Designing an antibody Fv against Q9LSS7

The target is the protein with UniProt accession Q9LSS7: MGNTSDDDKILSYEDVVLRRSDLDILNGPIFLNDRVIEFYLSFLSTVHSSTTISLIPPSIAFWISNCPDTEYLKDFMKPLNLRDKDLLILPVNDNSNVEVAEGGLHWSLLVYYKEANTFVHHDSYMGVNRWSAKQLFKAVSPFVSNGDASYKECTDTPQQKNGYDCGVFLLATARVICEWFSSGGMKNRDELWFANVKETVPDLVNHLREEILALIKKLMSESVSK

The starting binder is an antibody Fv, a pair of heavy and light variable domains: VH: QVQLQESGPGLVKPSQTLSLTCSFSGFSLSTYGVGVGWIRQPSGKGLEWLAYIYWDDDKSYNPSLKSRLTISKDTSKNQVSLKITSVTAADTAVYFCARYPASTFDYWGQGTLVTVSS VL: DIQMTQSTSSLSASVGDRVTITCRASQRISNYLSWYQQKPGKAVKLLIYYASSLQSGVPSRFSGSGSGTDYTLTISSLQQEDFATYFCQQSYSTPYTFGQGTKLEIK

Computed backbone of the complex, before any changes:
Amino acid sequence: MGNTSDDDKILSYEDVVLRRSDLDILNGPIFLNDRVIEFYLSFLSTVHSSTTISLIPPSIAFWISNCPDTEYLKDFMKPLNLRDKDLLILPVNDNSNVEVAEGGLHWSLLVYYKEANTFVHHDSYMGVNRWSAKQLFKAVSPFVSNGDASYKECTDTPQQKNGYDCGVFLLATARVICEWFSSGGMKNRDELWFANVKETVPDLVNHLREEILALIKKLMSESVSK
Amino acid sequence: QVQLQESGPGLVKPSQTLSLTCSFSGFSLSTYGVGVGWIRQPSGKGLEWLAYIYWDDDKSYNPSLKSRLTISKDTSKNQVSLKITSVTAADTAVYFCARYPASTFDYWGQGTLVTVSS
Amino acid sequence: DIQMTQSTSSLSASVGDRVTITCRASQRISNYLSWYQQKPGKAVKLLIYYASSLQSGVPSRFSGSGSGTDYTLTISSLQQEDFATYFCQQSYSTPYTFGQGTKLEIK
């Protein structure tokens, strides 16, 4: 019984350890946690294996936006080599207070595209994460540009219809943007990835929980059969 | 300037089908991420959500009424319709339509009274 | 279904008073809570979304707070035009549900 029954480790994938309770989160009408988000971002990093794409883990993005010491931030950021990246995918969470026992309640996505020197914020609940996204933008911008990158809120971002799918929108949007970039991206500079996100994410979010569940089960099976 | 206006029959007899139309301006259901929902309020009582329909034709209904409700849209006319079958006196209410982006009803119509009476 | 409870059905207050209206959800709703104002003969008006975000065009004397299951609407300095009924609504999951309403009467 106890607290260990739902904490059973079911998969190690890259630097992420998934547990039984993470499957329950994917099945339910429940807010996605940091582990599921980090898992899928790590998976996308493997699928779009490029030295010029970086998908930042939620814990790292949160730490970057909340670091109070600019010198410590510089030391932390240096090994990440963000200046060498053409595309950055940064999860945004509305938890700005490290004293709150529970983390943030809303996920969104901040994306940096070097060729446009632009940060774009995608929020599936328009306006909620604007402050948090701007804090992350201000913290990251000096390390990818000389602080002169533009910031844009994408008003065409697909909008969630319930209170628990913001993480699914984050992951679906990140996936579509990675696919756009890997398919040559630069040829669609007039609108970047905005049309692709607008056209693809709504259908994708209807099935993404099932896709992630199926992926986890496949990876669990592959781990055993070795 | 987003505006919504409800229209309906005013009076409906029991067992008949109630048909309501929401006509709106200042936005379109071809606009990404936007929907229209229906809410009703019986006299002196609280608000009850009935249904919504989204730009991509995704629909949701209040389970307590689902078997009796049909929501549809005509994007070219900027209209959303709601039908309630087999009405009773319990369906007497003011009916509102409202714009539904991102999990909230940000603009509402003024409402239309529908009375179910024999 | 998620039940939304506004324990106070009616309040009386004077212009200039600070007024608070409370709303409790039957389960955690992750701040997916909106506040609405309804005046007789007028369209319903959205005041607050995501528990604390002020809707465009709404006076700054309105504010929202709370988390988990307990949420509050505050009017910092009551004005004559604030006479209305106030409803909370959860948007965490369908069916979307509203509180019973709190009627604010100004003396």

The target site is mostly loops, including L105, Y125, M126 and the stretch from D156 to Y164, with V128, K198 and P202 contributed by helices. Target residues carry no prefix, while binder residues carry H: for heavy or L: for light. Numbering is sequential along each chain and follows no antibody scheme. All structures and binding outcomes here are computed predictions, and none has been measured in an experiment.

Trial 1. L:N31M/L:Y32T/L:Y92S changes the light chain's first and third binding loops, CDR-L1 and CDR-L3. The starting design has no reliable placement on the target, so the old residues have no contacts to describe. The variant is predicted to bind just as poorly. Its placement is also uncertain, and the start remains the best design so far.

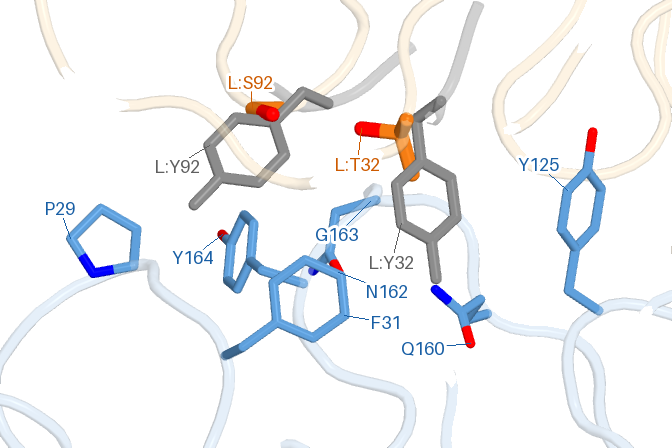
L:Y32T and L:Y92S, with old side chains in gray, new ones in orange, and target residues including Y125, Q160, G163 and Y164 in blue. The close-ups each come from a single predicted structure, whose polar contacts are dashed; the text counts only contacts that most of the models share.

Trial 2. H:Y32S/H:D56Y removes an aromatic ring from CDR-H1 and adds one to CDR-H2, again with no dependable contacts to start from. Predicted binding stays equally poor. The Fv still finds no convincing position, and the pair is dropped.

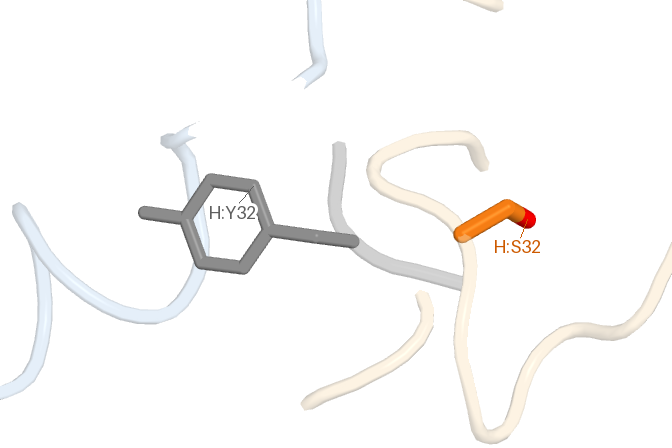
H:Y32S, with the old binder laid onto the new pose and no target residue near enough to draw.

Trial 3. H:Y32S/H:Y100W/L:S30T alters CDR-H1, CDR-H3 and CDR-L1 of the same unplaced starting design. This combination is predicted to bind far better and becomes the best design so far. H:S32 hydrogen-bonds to the backbone of D156 and rests against D156 and K198, H:W100 lies against K161, and L:T30 meets L105. A small serine may let CDR-H1 approach the target backbone, but it did not rescue trial 2, and no single substitution can take the credit.

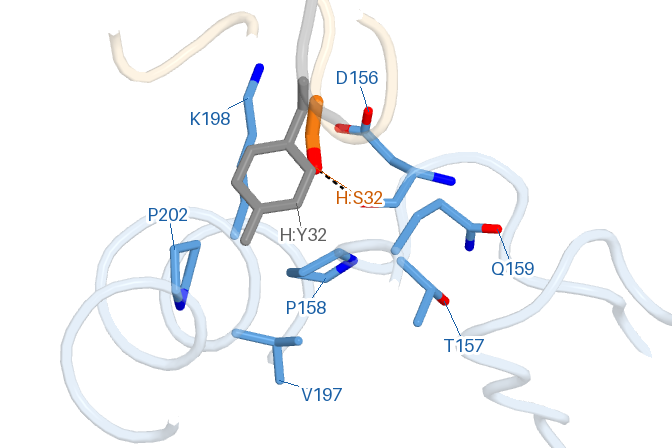
H:Y32S beside target residues D156 to Q159, K198 and P202.

Trial 4. H:W100D/H:P101H replaces neighbouring CDR-H3 residues, a tryptophan touching K161 and a proline touching M126. Predicted binding is about the same, and neither change is kept. H:D100 makes no lasting contact, although its charge complements K161, and H:H101 sits against Q159. H:Y52 and H:S103 pick up K161, while H:Y54 loses its hydrogen bond to the Q159 backbone and H:W55 leaves K198. These gains and losses may roughly cancel.

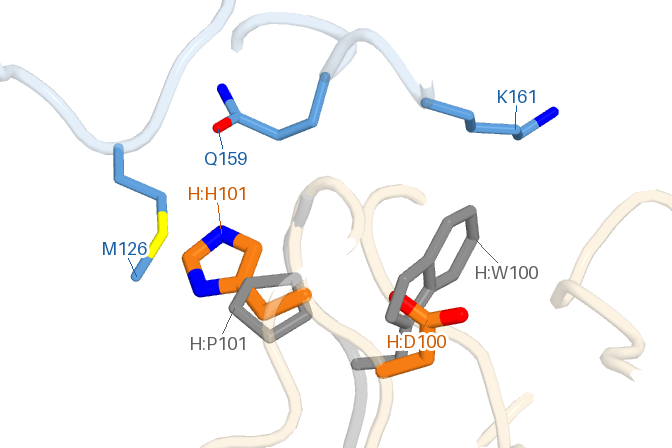
H:W100D/H:P101H with target residues M126, Q159 and K161.

Trial 5. H:G33S/L:T94E changes a CDR-H1 glycine that grazes T157 and Q159, and a CDR-L3 threonine with no consistent target contact. The result is predicted to bind better, and both are carried forward. H:S33 nestles against D156, forming hydrogen bonds that involve backbone and side-chain atoms. Elsewhere, a hydrogen bond to Y125 passes from H:T104 to H:S103, and H:Y54 loses its bond to Q159. Since L:E94 does not engage the target, the serine is the likelier cause, though it is not tested alone.

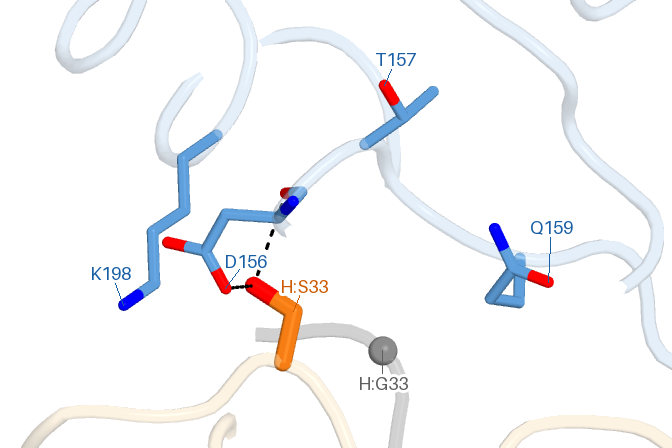
H:G33S with target residues D156, T157, Q159 and K198.

Trial 6. L:S93N lengthens a CDR-L3 residue that has no stable contact with the target. Predicted binding hardly moves, so the serine stays. The asparagine only brushes N162 and Y164, probably too lightly to matter.

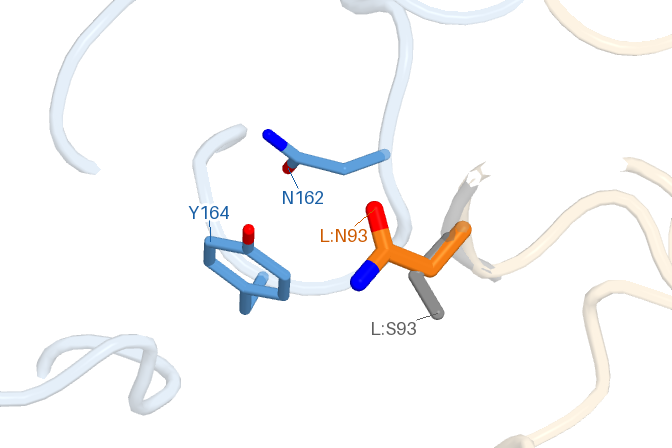
L:S93N with target residues N162 and Y164.

Trial 7. H:A102H puts a ring in place of the CDR-H3 methyl group that sits against Y125 and M126. The variant is predicted to bind far worse and is discarded. The histidine touches the same residues, and new contacts form with Y125 and Q160, but H:S33 loses its hydrogen bonds to D156. A plausible reading is that the larger side chain shifts the Fv and pulls CDR-H1 out of position.

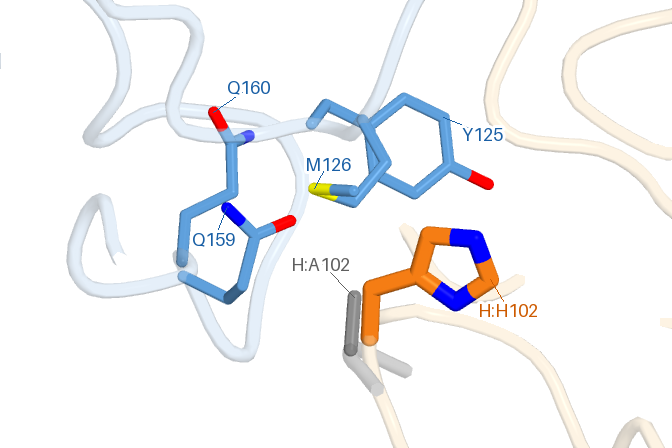
H:A102H with target residues Y125, M126, Q159 and Q160.

Trial 8. H:D57K reverses the charge of a CDR-H2 residue with no regular partner on the target. The design is predicted to bind about as well as before and is not adopted. The lysine finds no partner either, although H:T104 regains its hydrogen bond to Y125.

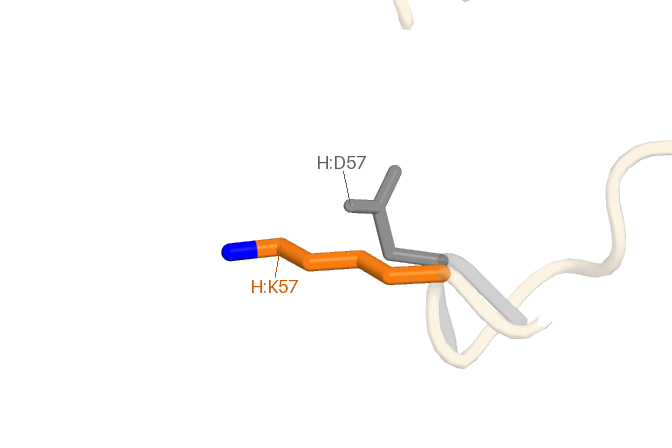
H:D57K, with no target residue close enough to show.

Trial 9. H:D57K/L:S34A pairs that charge reversal with the removal of a hydroxyl in CDR-L1. Neither old residue holds a target contact. The pair is predicted to bind better and joins the best design so far. Neither new residue engages the target, but H:Y54 bonds to the Q159 backbone again, and H:T104 to Y125. Because H:D57K alone changed little, the gain points to L:S34A, by itself or together with the lysine. The effect is presumably indirect, perhaps through how the loops settle.

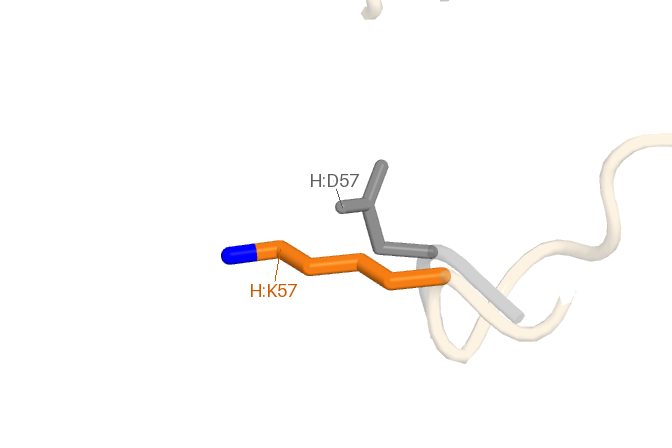
H:D57K, without any target residue in drawing range.

Trial 10. H:W100K/L:Y50W replaces the CDR-H3 tryptophan lying against K161 and a CDR-L2 tyrosine that contacts Y125 and V128. This design is predicted to bind slightly better, and both substitutions are kept. L:W50 retains the tyrosine's partners and also reaches L105, while H:K100 merely skims K161. H:S103 gains contact with K161, and H:Y54 loses its Q159 bond. The larger ring may help by covering more hydrophobic surface, but its effect is not separated from the lysine's.

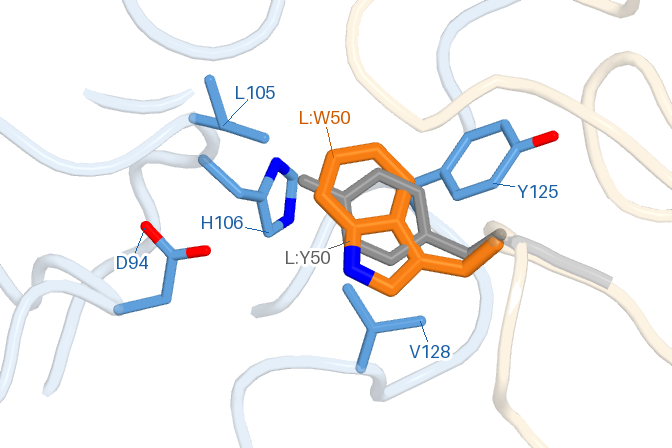
L:Y50W with target residues D94, L105, H106, Y125 and V128.

Trial 11. L:T30L/L:W50S/L:Y92H changes every light-chain CDR. L:T30 touches L105, L:W50 spans L105, Y125 and V128, and L:Y92 lies against G163 and Y164 with a backbone-to-backbone hydrogen bond to G163. The variant is predicted to bind worse and is set aside. L:H92 preserves the tyrosine's contacts, but L:S50 reaches only Y125, and L:L30 just grazes F31, L105 and G163. H:W55 also leaves P202. Reduced hydrophobic coverage is the likely cost, which new contacts with Q160 and M126 apparently cannot repay.

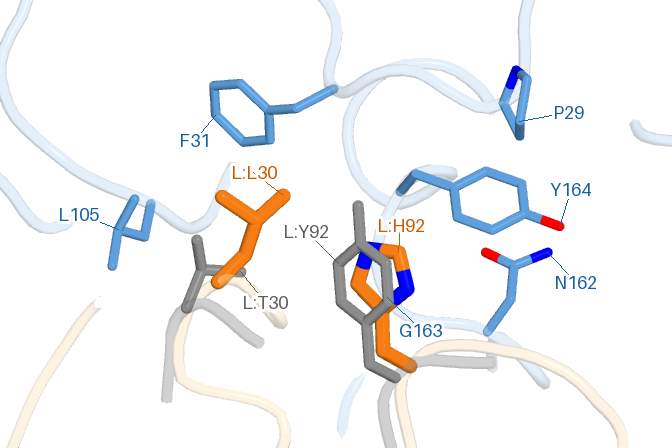
L:T30L and L:Y92H with target residues including F31, L105, G163 and Y164.

Trial 12. H:K100Y/L:N31H/L:W50Y restores two original tyrosines and changes a CDR-L1 asparagine that touches L105. Beforehand, H:K100 skims K161 and L:W50 covers L105, Y125 and V128. Predicted binding is essentially unchanged, and the best design so far stands. H:Y100 rests against K161 and L:H31 holds on to L105, which L:Y50 no longer reaches. H:A102 adds contact with Q159 and a hydrogen bond from its backbone to Y125, so gains in CDR-H3 may offset the smaller ring.

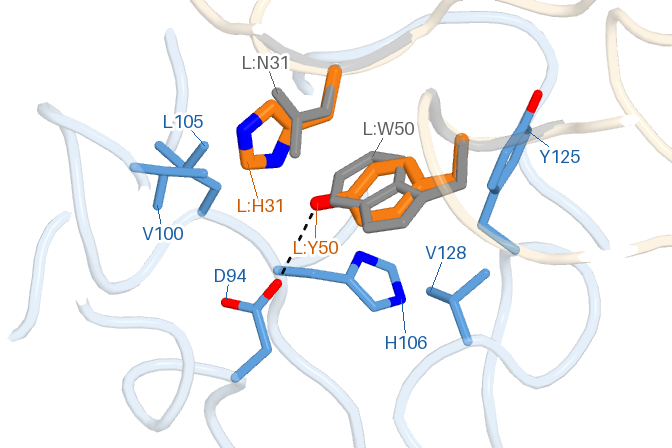
L:N31H and L:W50Y with target residues including D94, L105, Y125 and V128.

Trial 13. H:K100Y/L:W50Y/L:A51T makes the same reversions beside K161 and the L105 patch, and changes a CDR-L2 alanine that has no persistent target contact. The variant is predicted to bind about equally well and is not kept. The CDR-H3 gains recur, and L:Y50 trades L105 for a hydrogen bond to D94, while L:T51 stays unengaged. This again looks like an even exchange.

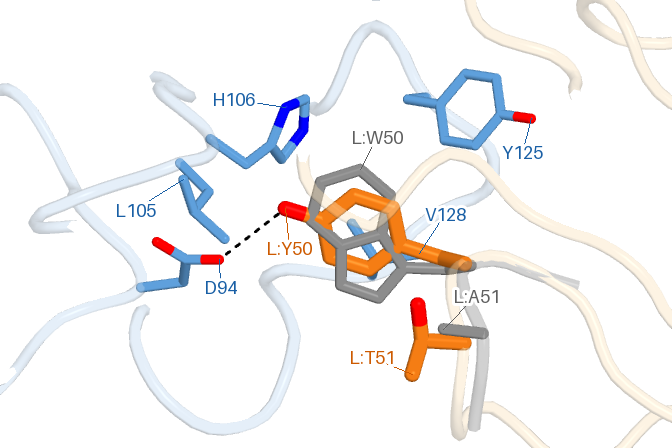
L:W50Y and L:A51T with target residues D94, L105, H106, Y125 and V128.

Trial 14. L:Y49F removes the hydroxyl from a framework tyrosine that lies against M126 and V128. There is little change in predicted binding, and the tyrosine is retained. Phenylalanine keeps both partners, suggesting that the ring does the work here. H:T104 loses its hydrogen bond to Y125 at no evident cost.

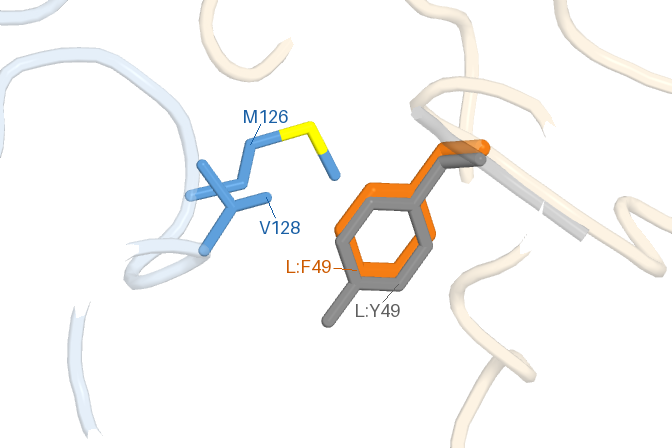
L:Y49F with target residues M126 and V128.

The best design overall comes from trial 10: VH: QVQLQESGPGLVKPSQTLSLTCSFSGFSLSTSSVGVGWIRQPSGKGLEWLAYIYWDKDKSYNPSLKSRLTISKDTSKNQVSLKITSVTAADTAVYFCARKPASTFDYWGQGTLVTVSS VL: DIQMTQSTSSLSASVGDRVTITCRASQRITNYLAWYQQKPGKAVKLLIYWASSLQSGVPSRFSGSGSGTDYTLTISSLQQEDFATYFCQQSYSEPYTFGQGTKLEIK

It carries H:Y32S/H:G33S/H:D57K/H:Y100K and L:S30T/L:S34A/L:Y50W/L:T94E. It is predicted to bind far better than the start, with a confidently modelled interface.

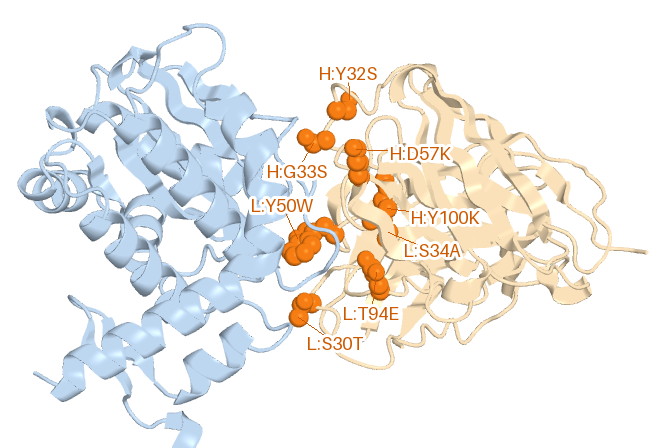
The final complex, with the target in pale blue, the binder in pale orange, and side chains that differ from the start as orange spheres.

So what does this target want from a binder? The predictions favor broad coverage of the largely hydrophobic surface formed by L105, Y125, M126 and V128. Aromatic rings suit it, with tyrosine or phenylalanine at L:49 and tryptophan or tyrosine at L:50. L:T30 and L:N31 meet L105, the compact H:P101 and H:A102 fit against M126, and H:S103, H:T104 and L:S91 offer hydrogen bonds to Y125.

Along the D156 to Y164 loop, the predictions favor a small polar residue, serine, at H:33 to bond with D156. K161 forms a salt bridge with the acidic H:D58 and is flanked by H:Y52 and H:Y54. L:Y32, L:Y96 and L:Y92 hydrogen-bond to Q160, K161 and G163 respectively, while H:W55 covers the helical K198 and P202. Several of these positions are never varied, so their roles rest on the modelled structure alone. Alanine at L:34 also appears worth keeping, and H:100 seems to accept quite different side chains.

The clearest thing to avoid is bulk at H:102, judging by histidine. The predictions also argue against thinning the coverage of L105 and V128, though that evidence comes from several substitutions made together.